The target is the single-stranded DNA-binding protein of *Tenacibaculum maritimum*, a member of a family that coats and protects exposed single strands of DNA. Every structure and every binding outcome described here is a computed estimate from a prediction model, and nothing was measured.

Target sequence: MSSLKNSVTLFGNILNNPKLIPQSNNRKLVVFNFNVVEDYKDSNRKKRVSATIVNVIAWNEKAQYIYDNLKKGTQIAIDGRIKTRQLKIDRNTEYKTEVQIDEFLILNT

Starting binder sequence: MSEEERIEKEAEIEYLRIMIMIFSQLIKIVERIARKNPEKRGVALRFLRRLKKFKRFYEEKLEKVLKQ

Structure prediction before any mutation:
């Protein structure tokens, strides 16, 4: 739970099959891209659906469940928080900002 | 009101109506999930509260824009 103001609620669909990545200490990480559907006015008065794409992660039992049961195109509701992971690539440190799932609900079956 | 302002107002009304429709449809879906899946009811009800808040937010914005 966010201690102050780090809370994200998203509705949309999974863009690629979730990937399960084993981690140290028997932790499991799932990663996937997620399309947040937003309706957007444009300057030409034409209707457009605008999409925001975010990286989404989940840990451990949620990760295993998502890997086993969700696929590209699955519609879900996500409640989570913004998290940054530190990645080491050669001699460089890189940071990846992602939505970490606290809870989710599959909207289609 | 300038032509640009009129166009922007009409686009905002259309946007707000579409958002209300989307949240209304999502509310129906999540209500069905809550009714048919007791094990998911707690999570579904938490999402329903958020969906209803967002829908009301857009309804209130639409009401204000229509009064202008």

The starting design was a small protein whose two helices lay across strands of the target. On helix 1, the binder's Ile7, Tyr15 and Ile18 sat over a charged stretch, meeting the target's Arg45, Asp39 and Tyr40, and Lys47 respectively. Further along, Leu26 met the target's Phe11, while Ile29, Val30 and Ile33 covered its greasy Leu105 and Leu107. On helix 2, Phe47 was the broadest contact, reaching Thr9, Phe11, Ala77, Ile78, Asp79, Phe104 and Leu105. Beside it, Arg46 paired with Glu103 and Arg50 with Asp79, each through opposite charges, and Leu51 added a nonpolar touch on Phe11. This design was the first incumbent.

## Step 1: Glu8 and Glu12

The changes were Glu8 to Trp and Glu12 to Trp, both on helix 1. Each glutamate had only grazed the target's Lys41. For this pair, the predicted affinity went down by a plain margin, and the incumbent stayed. Neither tryptophan found a lasting contact with the target, and Ile7 lost Arg45 while Tyr15 lost Asp39. A likely reason is that two large aromatic side chains replaced acidic ones near a basic stretch without gaining a surface to cover.

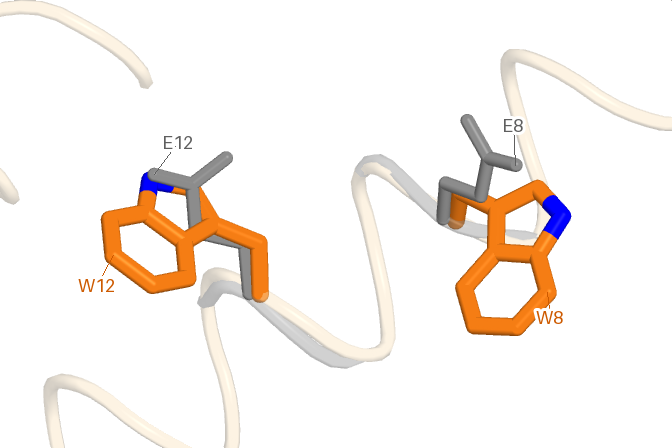
Close-up of Glu8 to Trp and Glu12 to Trp, with the old side chains gray and the new ones orange; target residues are blue in these views, but none is close enough to be drawn here. Here and below, any dashes link polar atoms that lie close in one sampled model; a bond that most other predictions lack is treated as absent in the text.

## Step 2: Tyr15, Ile18, Met19 and Phe47

Four changes came together: Tyr15 to Phe, Ile18 to Asn, Met19 to Lys and Phe47 to Met. In the incumbent, Tyr15 lay against the target's Asp39 and Tyr40, Ile18 against Lys47, and Met19 just brushed Asp39; Phe47 was the broad central contact. With all four, binding was predicted to weaken greatly, and the incumbent stayed. The model could not place this variant reliably, so its new contacts cannot be read. The loss of the aromatic ring at Phe47 may have contributed, but the four effects cannot be separated.

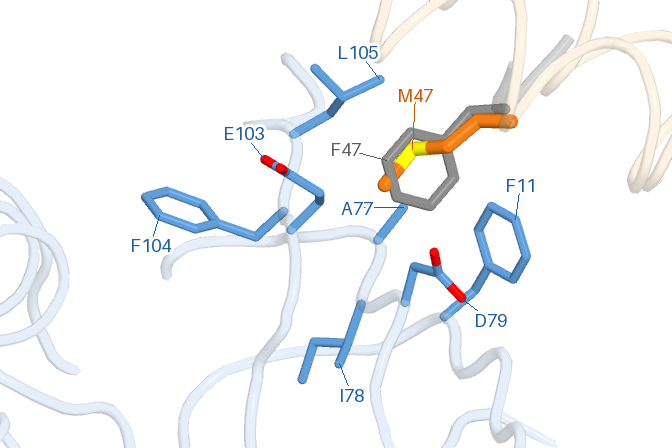
Close-up of Phe47 to Met, with the target's Phe11, Ala77, Ile78, Asp79, Glu103, Phe104 and Leu105.

## Step 3: Ile7 and Leu51

The changes were Ile7 to Trp on helix 1 and Leu51 to Tyr on helix 2. Ile7 had rested on the target's Arg45, and Leu51 on its Phe11. With both swapped in, the binder ended up a weaker one by prediction, and the incumbent was kept. No dependable arrangement emerged from which to read new contacts. Both new side chains were bulkier than the old, so crowding is a possible cause.

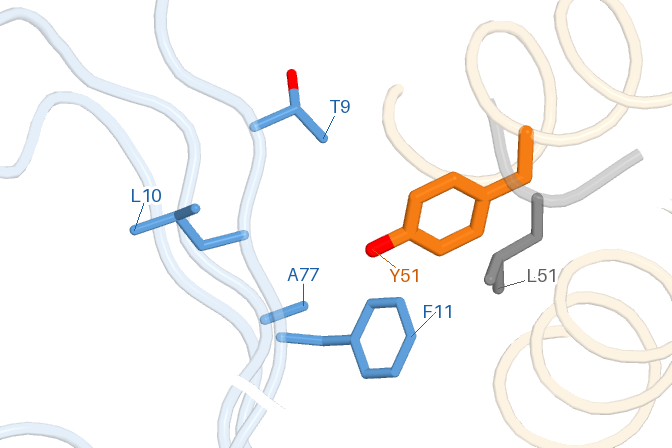
Close-up of Leu51 to Tyr, with the target's Thr9, Leu10, Phe11 and Ala77.

## Step 4: Arg46 and Leu51

Arg46 to Ile removed the partner of the target's Glu103, and Leu51 to Phe enlarged a side chain that touched Phe11. With these changes, the overall complex seemed, in the model, about as tightly bound as before, so the incumbent was not replaced. Ile46 now sat against Asp79, and Phe51 lightly touched Thr9, Phe11 and Ala77. Ile22 and Phe23 both gained Phe11, while Phe47 lost it and Tyr15 lost Asp39. The added nonpolar contact probably offset the lost charge pair.

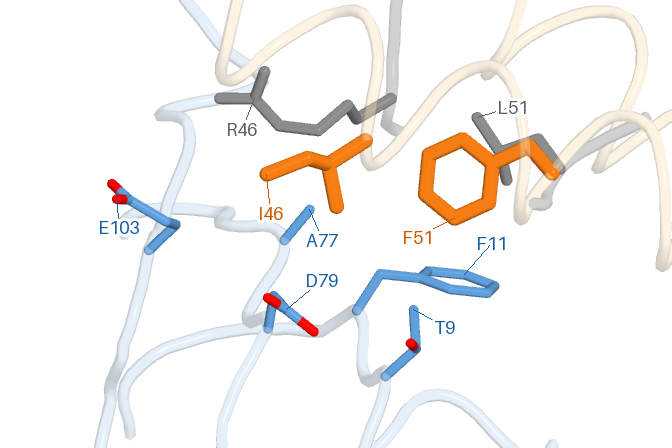
Close-up of Leu51 to Phe and Arg46 to Ile, with the target's Thr9, Phe11, Ala77, Asp79 and Glu103.

## Step 5: Glu8 and Val30

The changes were Glu8 to Arg and Val30 to Pro, both on helix 1. Glu8 had only skimmed the target's Lys41, whereas Val30 lay on Leu105. The interface after both changes was predicted to be far less stable, and the incumbent remained. The model gave no trustworthy placement for either new residue. Proline tends to disrupt a helix, which is a plausible cause, though Arg8 came with it.

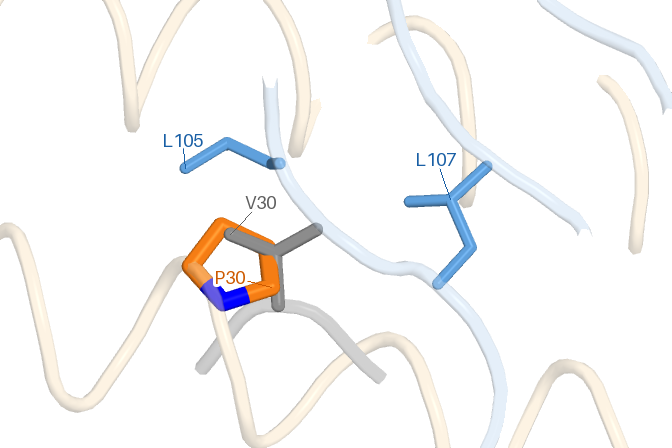
Close-up of Val30 to Pro, with the target's Leu105 and Leu107.

## Step 6: Tyr15 and Leu26

Tyr15 to Ala trimmed a side chain that lay on the target's Asp39 and Tyr40, and Leu26 to Tyr replaced a nonpolar contact with Phe11. Engineered into the incumbent, the pair was predicted to tighten binding to the target by a large margin. It became the new incumbent, carrying Ala15 and Tyr26. Ala15 kept Tyr40, and Tyr26 touched both Phe11 and Leu107. Phe23 gained Val37, and Arg46 took up a charge pairing with Asp79 that Arg50 gave up. The wider aromatic contact at Tyr26 probably helped, but the pair was not separated.

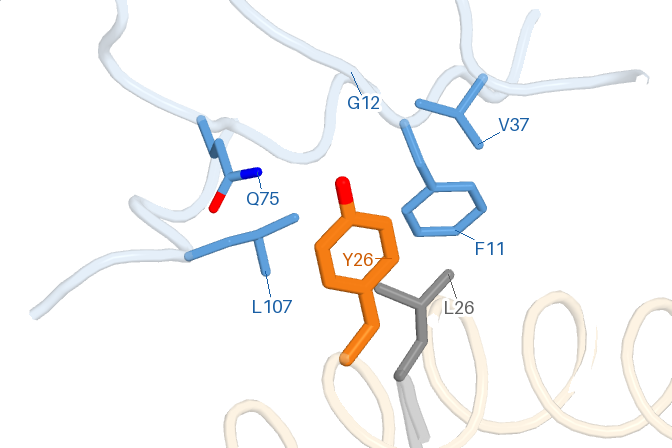
Close-up of Leu26 to Tyr, with the target's Phe11, Gly12, Val37, Gln75 and Leu107.

## Step 7: Gln25 and Lys61

The changes were Gln25 to Asp on helix 1 and Lys61 to Asp on helix 2. Neither original residue had a lasting contact with the target. The predicted affinity went down plainly, and the incumbent stayed. The aspartates made no contact either. Elsewhere, Ala15 and Ile18 lost Tyr40 and Phe23 lost Val37, while Ile33 gained Leu107 and Lys40 gained Leu105. These shifts do not explain the result on their own.

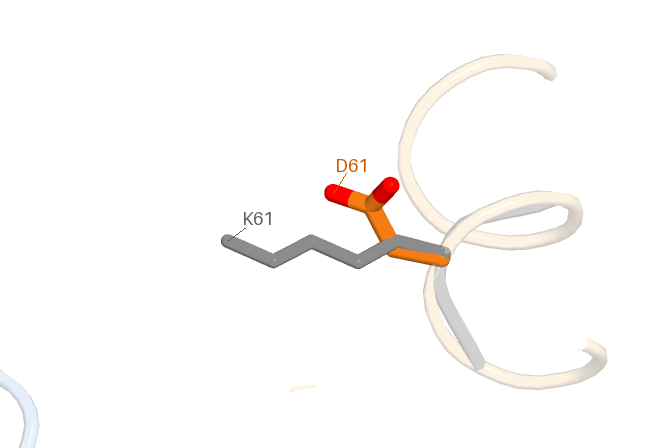
Close-up of Lys61 to Asp, with the old binder laid onto the new pose; no target residue is close enough to be drawn.

## Step 8: Val30 and Tyr58

Val30 to Ile enlarged a residue that now only brushed the target's Leu105 and Leu107. Tyr58 to Phe removed a hydroxyl from a side chain hydrogen-bonded to the backbone of the target's Glu38. With both, binding was predicted to weaken greatly, and the incumbent held its place. Ile30 did gain fuller contact with Phe11, Leu105 and Leu107, but Phe58 had no lasting contact. The binder shifted, and Met19 lost Glu38. Losing the polar group at position 58 may have cost more than the extra nonpolar contact returned.

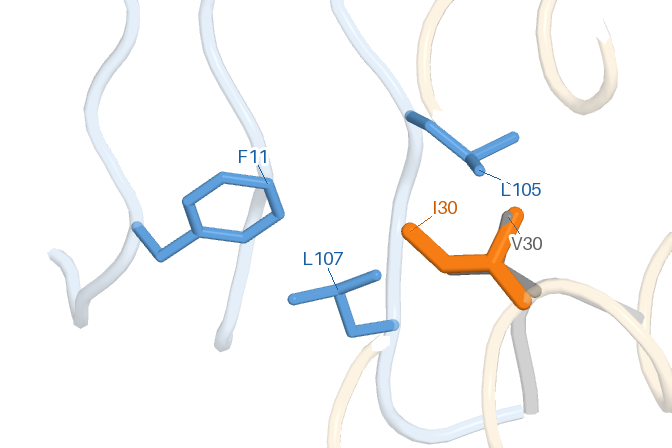
Close-up of Val30 to Ile, with the target's Phe11, Leu105 and Leu107.

## Step 9: Phe23 and Tyr26

The changes were Phe23 to Trp and Tyr26 to His. Phe23 had lain against the target's Phe11 and Val37, and Tyr26 against Phe11 and Leu107. With both swapped in, the binder ended up much weaker by prediction, and the incumbent was retained. Trp23 met Thr9 instead, His26 kept only Phe11, and the binder moved, with Met19 losing Glu38 and Asp39. The smaller, more polar histidine probably suited the greasy Leu107 less well, although Trp23 changed at the same time.

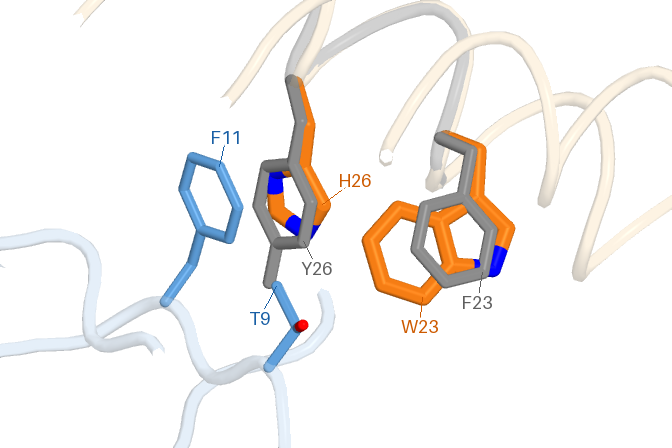
Close-up of Tyr26 to His and Phe23 to Trp, with the old binder laid onto the new pose and the target's Thr9 and Phe11.

## Step 10: Tyr26 and Leu51

Tyr26 to Arg replaced the aromatic contact with the target's Phe11 and Leu107, and Leu51 to Phe enlarged another contact with Phe11. The overall complex seemed, by prediction, about as tightly bound, so the incumbent carried on. Arg26 still touched Phe11, and its side chain hydrogen-bonded to the backbone of Val37. Phe51 met Thr9 and Phe11. The binder shifted, trading Met19's contacts with Glu38 and Asp39 for new ones from Met21 and Ile22. The new polar contact may have made up for the lost aromatic ring.

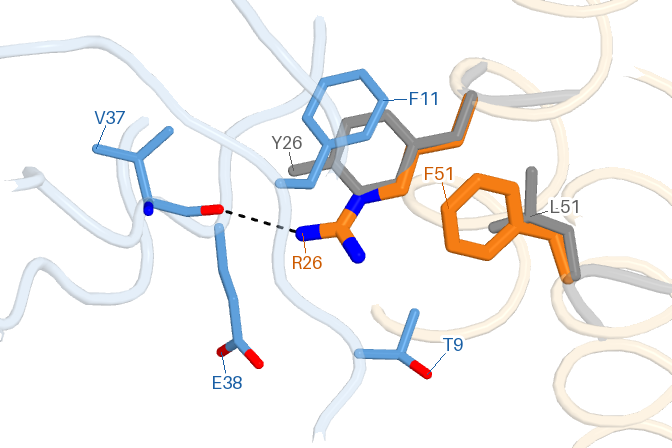
Close-up of Tyr26 to Arg and Leu51 to Phe, with the old binder laid onto the new pose and the target's Thr9, Phe11, Val37 and Glu38.

## Step 11: Glu14, Arg46, Arg50 and Leu51

Four changes arrived together: Glu14 to Asp, Arg46 to Pro, Arg50 to Ser and Leu51 to Ile. Glu14 sat near the like-charged Asp42 of the target. Arg46 paired with Asp79 and Glu103, Arg50 hydrogen-bonded to Thr9 and lay on Thr9 and Phe11, and Leu51 touched Phe11. The interface after these changes was predicted to be far less stable, and the incumbent stayed. The variant had no reliable placement. Two positive charges facing an acidic patch were gone, a likely contributor among several.

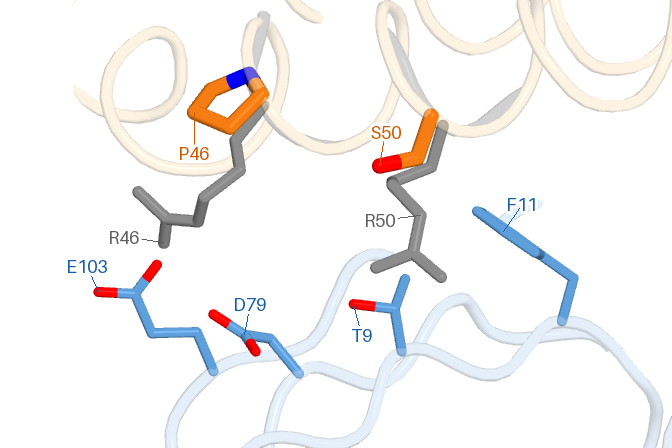
Close-up of Arg50 to Ser and Arg46 to Pro, with the variant laid onto the earlier design's pose and the target's Thr9, Phe11, Asp79 and Glu103.

## Step 12: Glu8 and Arg50

Glu8 to Arg altered a residue without a lasting contact, and Arg50 to Lys kept the positive charge beside the target's Thr9 and Phe11. Engineered into the incumbent, the pair was predicted to loosen binding plainly, so it was not carried forward. Lys50 kept its hydrogen bond to Thr9 and gained a charge pairing with Asp79, but lost Phe11. The binder shifted, costing Arg46 its pairing with Asp79, Phe23 its contact with Val37 and Val43 its contact with Glu103. Which change was responsible remains unclear.

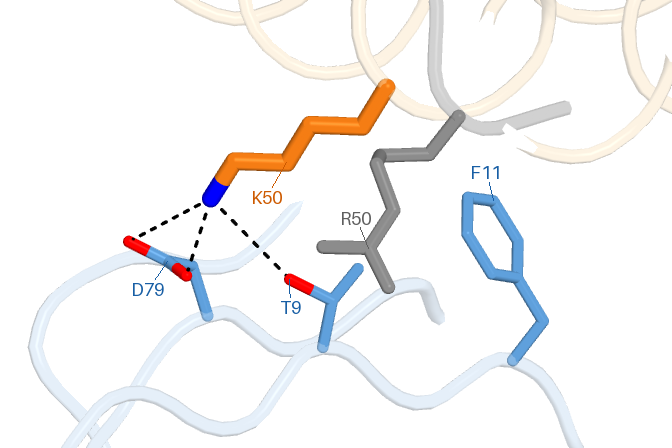
Close-up of Arg50 to Lys, with the target's Thr9, Phe11 and Asp79.

## Step 13: Glu8 and Met19

Glu8 to Thr altered a residue without a steady contact, and Met19 to Leu replaced one that lay across the target's Val37, Glu38, Asp39 and Tyr40. The predicted affinity was about flat, and the incumbent stayed. Thr8 grazed Arg45, while Leu19 met Glu38, Asp39 and Val49. Glu12 gained Lys47, though Tyr58 lost its hydrogen bond to Glu38. Leucine is nonpolar like methionine, which probably explains why the site tolerated it.

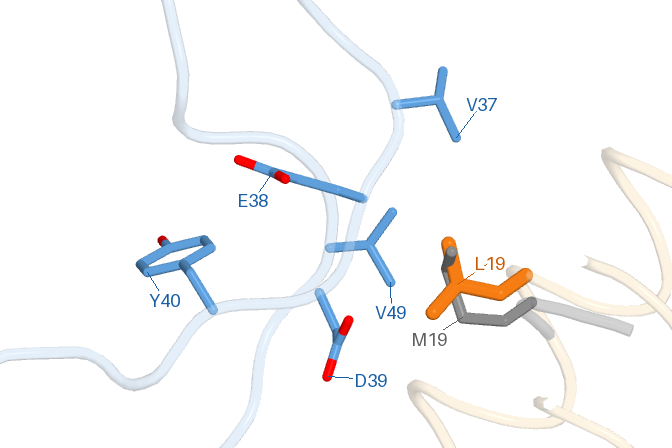
Close-up of Met19 to Leu, with the target's Val37, Glu38, Asp39, Tyr40 and Val49.

## Step 14: Ala15 and Tyr58

Ala15 to Ser altered a small residue resting on the target's Tyr40, and Tyr58 to Phe again removed the hydroxyl whose side chain bonded to the backbone of Glu38. With both, binding was predicted to weaken plainly, and the incumbent was kept. Ser15 only brushed Asp39, Phe58 had no lasting contact, and Met19 and Phe23 lost Glu38 and Val37. The loss of polar contact at position 58 is again a plausible factor, but not an isolated one.

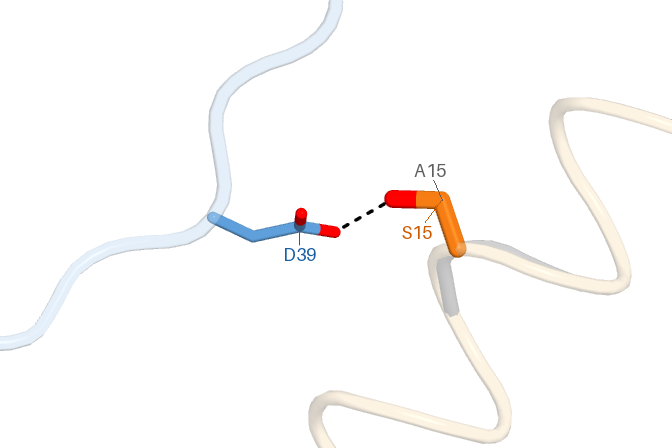
Close-up of Ala15 to Ser, with the old binder laid onto the new pose and the target's Asp39.

## Step 15: Phe23, Leu48, Arg50 and Leu51

The changes were Phe23 to Tyr, Leu48 to Tyr, Arg50 to Lys and Leu51 to Ala. Phe23 touched the target's Phe11 and Val37, Leu48 had no steady contact, Arg50 bonded to Thr9 and lay on Phe11, and Leu51 also met Phe11. With all four swapped in, the binder ended up plainly stronger by prediction, and this variant became the new incumbent. Tyr23 and Ala51 kept Phe11, Lys50 kept Thr9, and Tyr48 stayed clear of the target. Ile18 gained Val49 and Val30 gained Leu105. The smaller Ala51 may have eased packing, but no single change can take the credit.

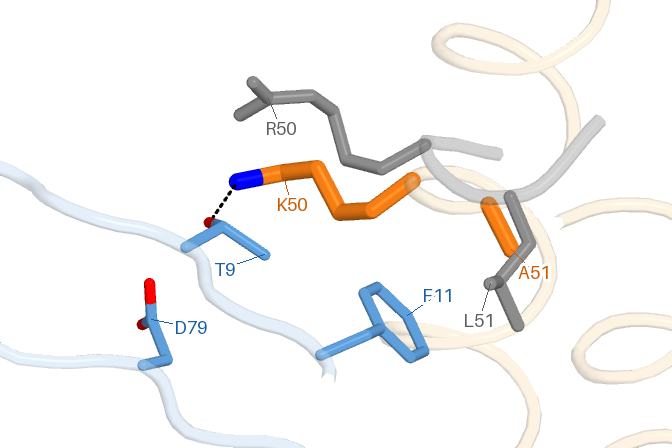
Close-up of Arg50 to Lys and Leu51 to Ala, with the target's Thr9, Phe11 and Asp79.

## Step 16: Leu16 and Val43

Leu16 to Glu put a negative charge where leucine had only grazed the target's Asp39, and Val43 to Ala trimmed a residue lying on Glu103. The overall complex seemed, by prediction, plainly more tightly bound, and the pair was carried forward. Glu16 formed a charge pairing with Lys47, despite sitting near the like-charged Asp39. Ala43 merely skimmed Glu103, and Lys40 gained Leu105. The attraction between Glu16 and Lys47 is the likeliest help, though Ala43 came with it.

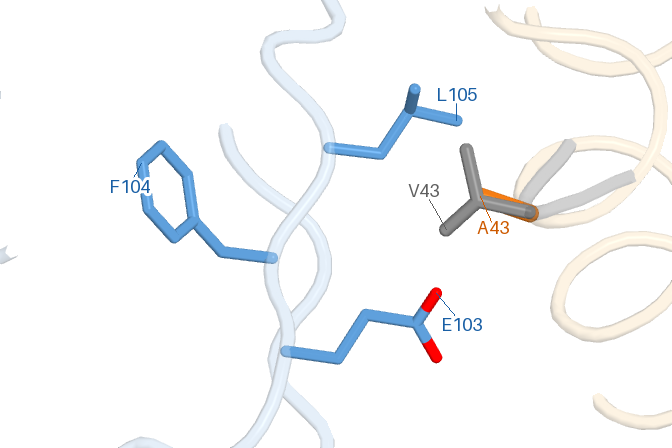
Close-up of Val43 to Ala, with the target's Glu103, Phe104 and Leu105.

## What this target wants from a binder

The variant from Step 16 was the best overall, and was predicted to bind far better than the starting design.

Best binder sequence: MSEEERIEKEAEIEAERIMIMIYSQYIKIVERIARKNPEKRGAALRFYRKAKKFKRFYEEKLEKVLKQ

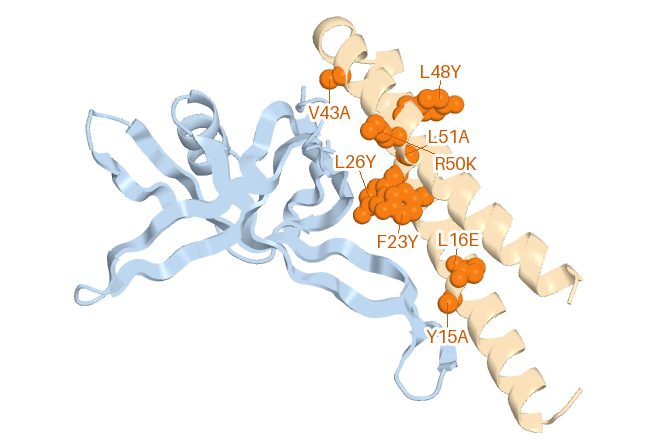
The whole final complex, with the target pale blue, the binder pale orange, and the side chains that differ from the start shown as orange spheres.

The predictions favor a nonpolar core around the target's Phe11, Leu105 and Leu107. Binder Phe47 was its broadest contact throughout, and its one replacement, methionine, appeared only in a failed group of four. Tyr26 spanned Phe11 and Leu107; arginine there roughly held, while histidine appeared in a much weaker pair. Ile29 and Ile33 covered Leu107, with Ile33 also reaching Leu105. At position 51, alanine belonged to a successful group and phenylalanine held twice, while tyrosine and isoleucine appeared only in weaker variants, so size alone does not settle the matter.

Around this core, charge should complement the target. Glu16 suited Lys47, Lys61 ended up paired with Asp39, and a positive residue at position 50 kept contact with Thr9. Arg46 paired with Glu103, yet isoleucine there once held steady, so that pairing looks useful rather than essential. Position 19 seems to want a nonpolar side chain, methionine or leucine.

As for what to avoid, both variants with a proline placed in a helix were predicted to be far weaker, and both with arginine at position 8 also lost ground. Tyr58 to Phe was in two weaker pairs, which favors keeping the tyrosine, although its hydrogen bond was also lost in a variant that held steady. Because every variant combined changes, these lessons are leanings, not rules.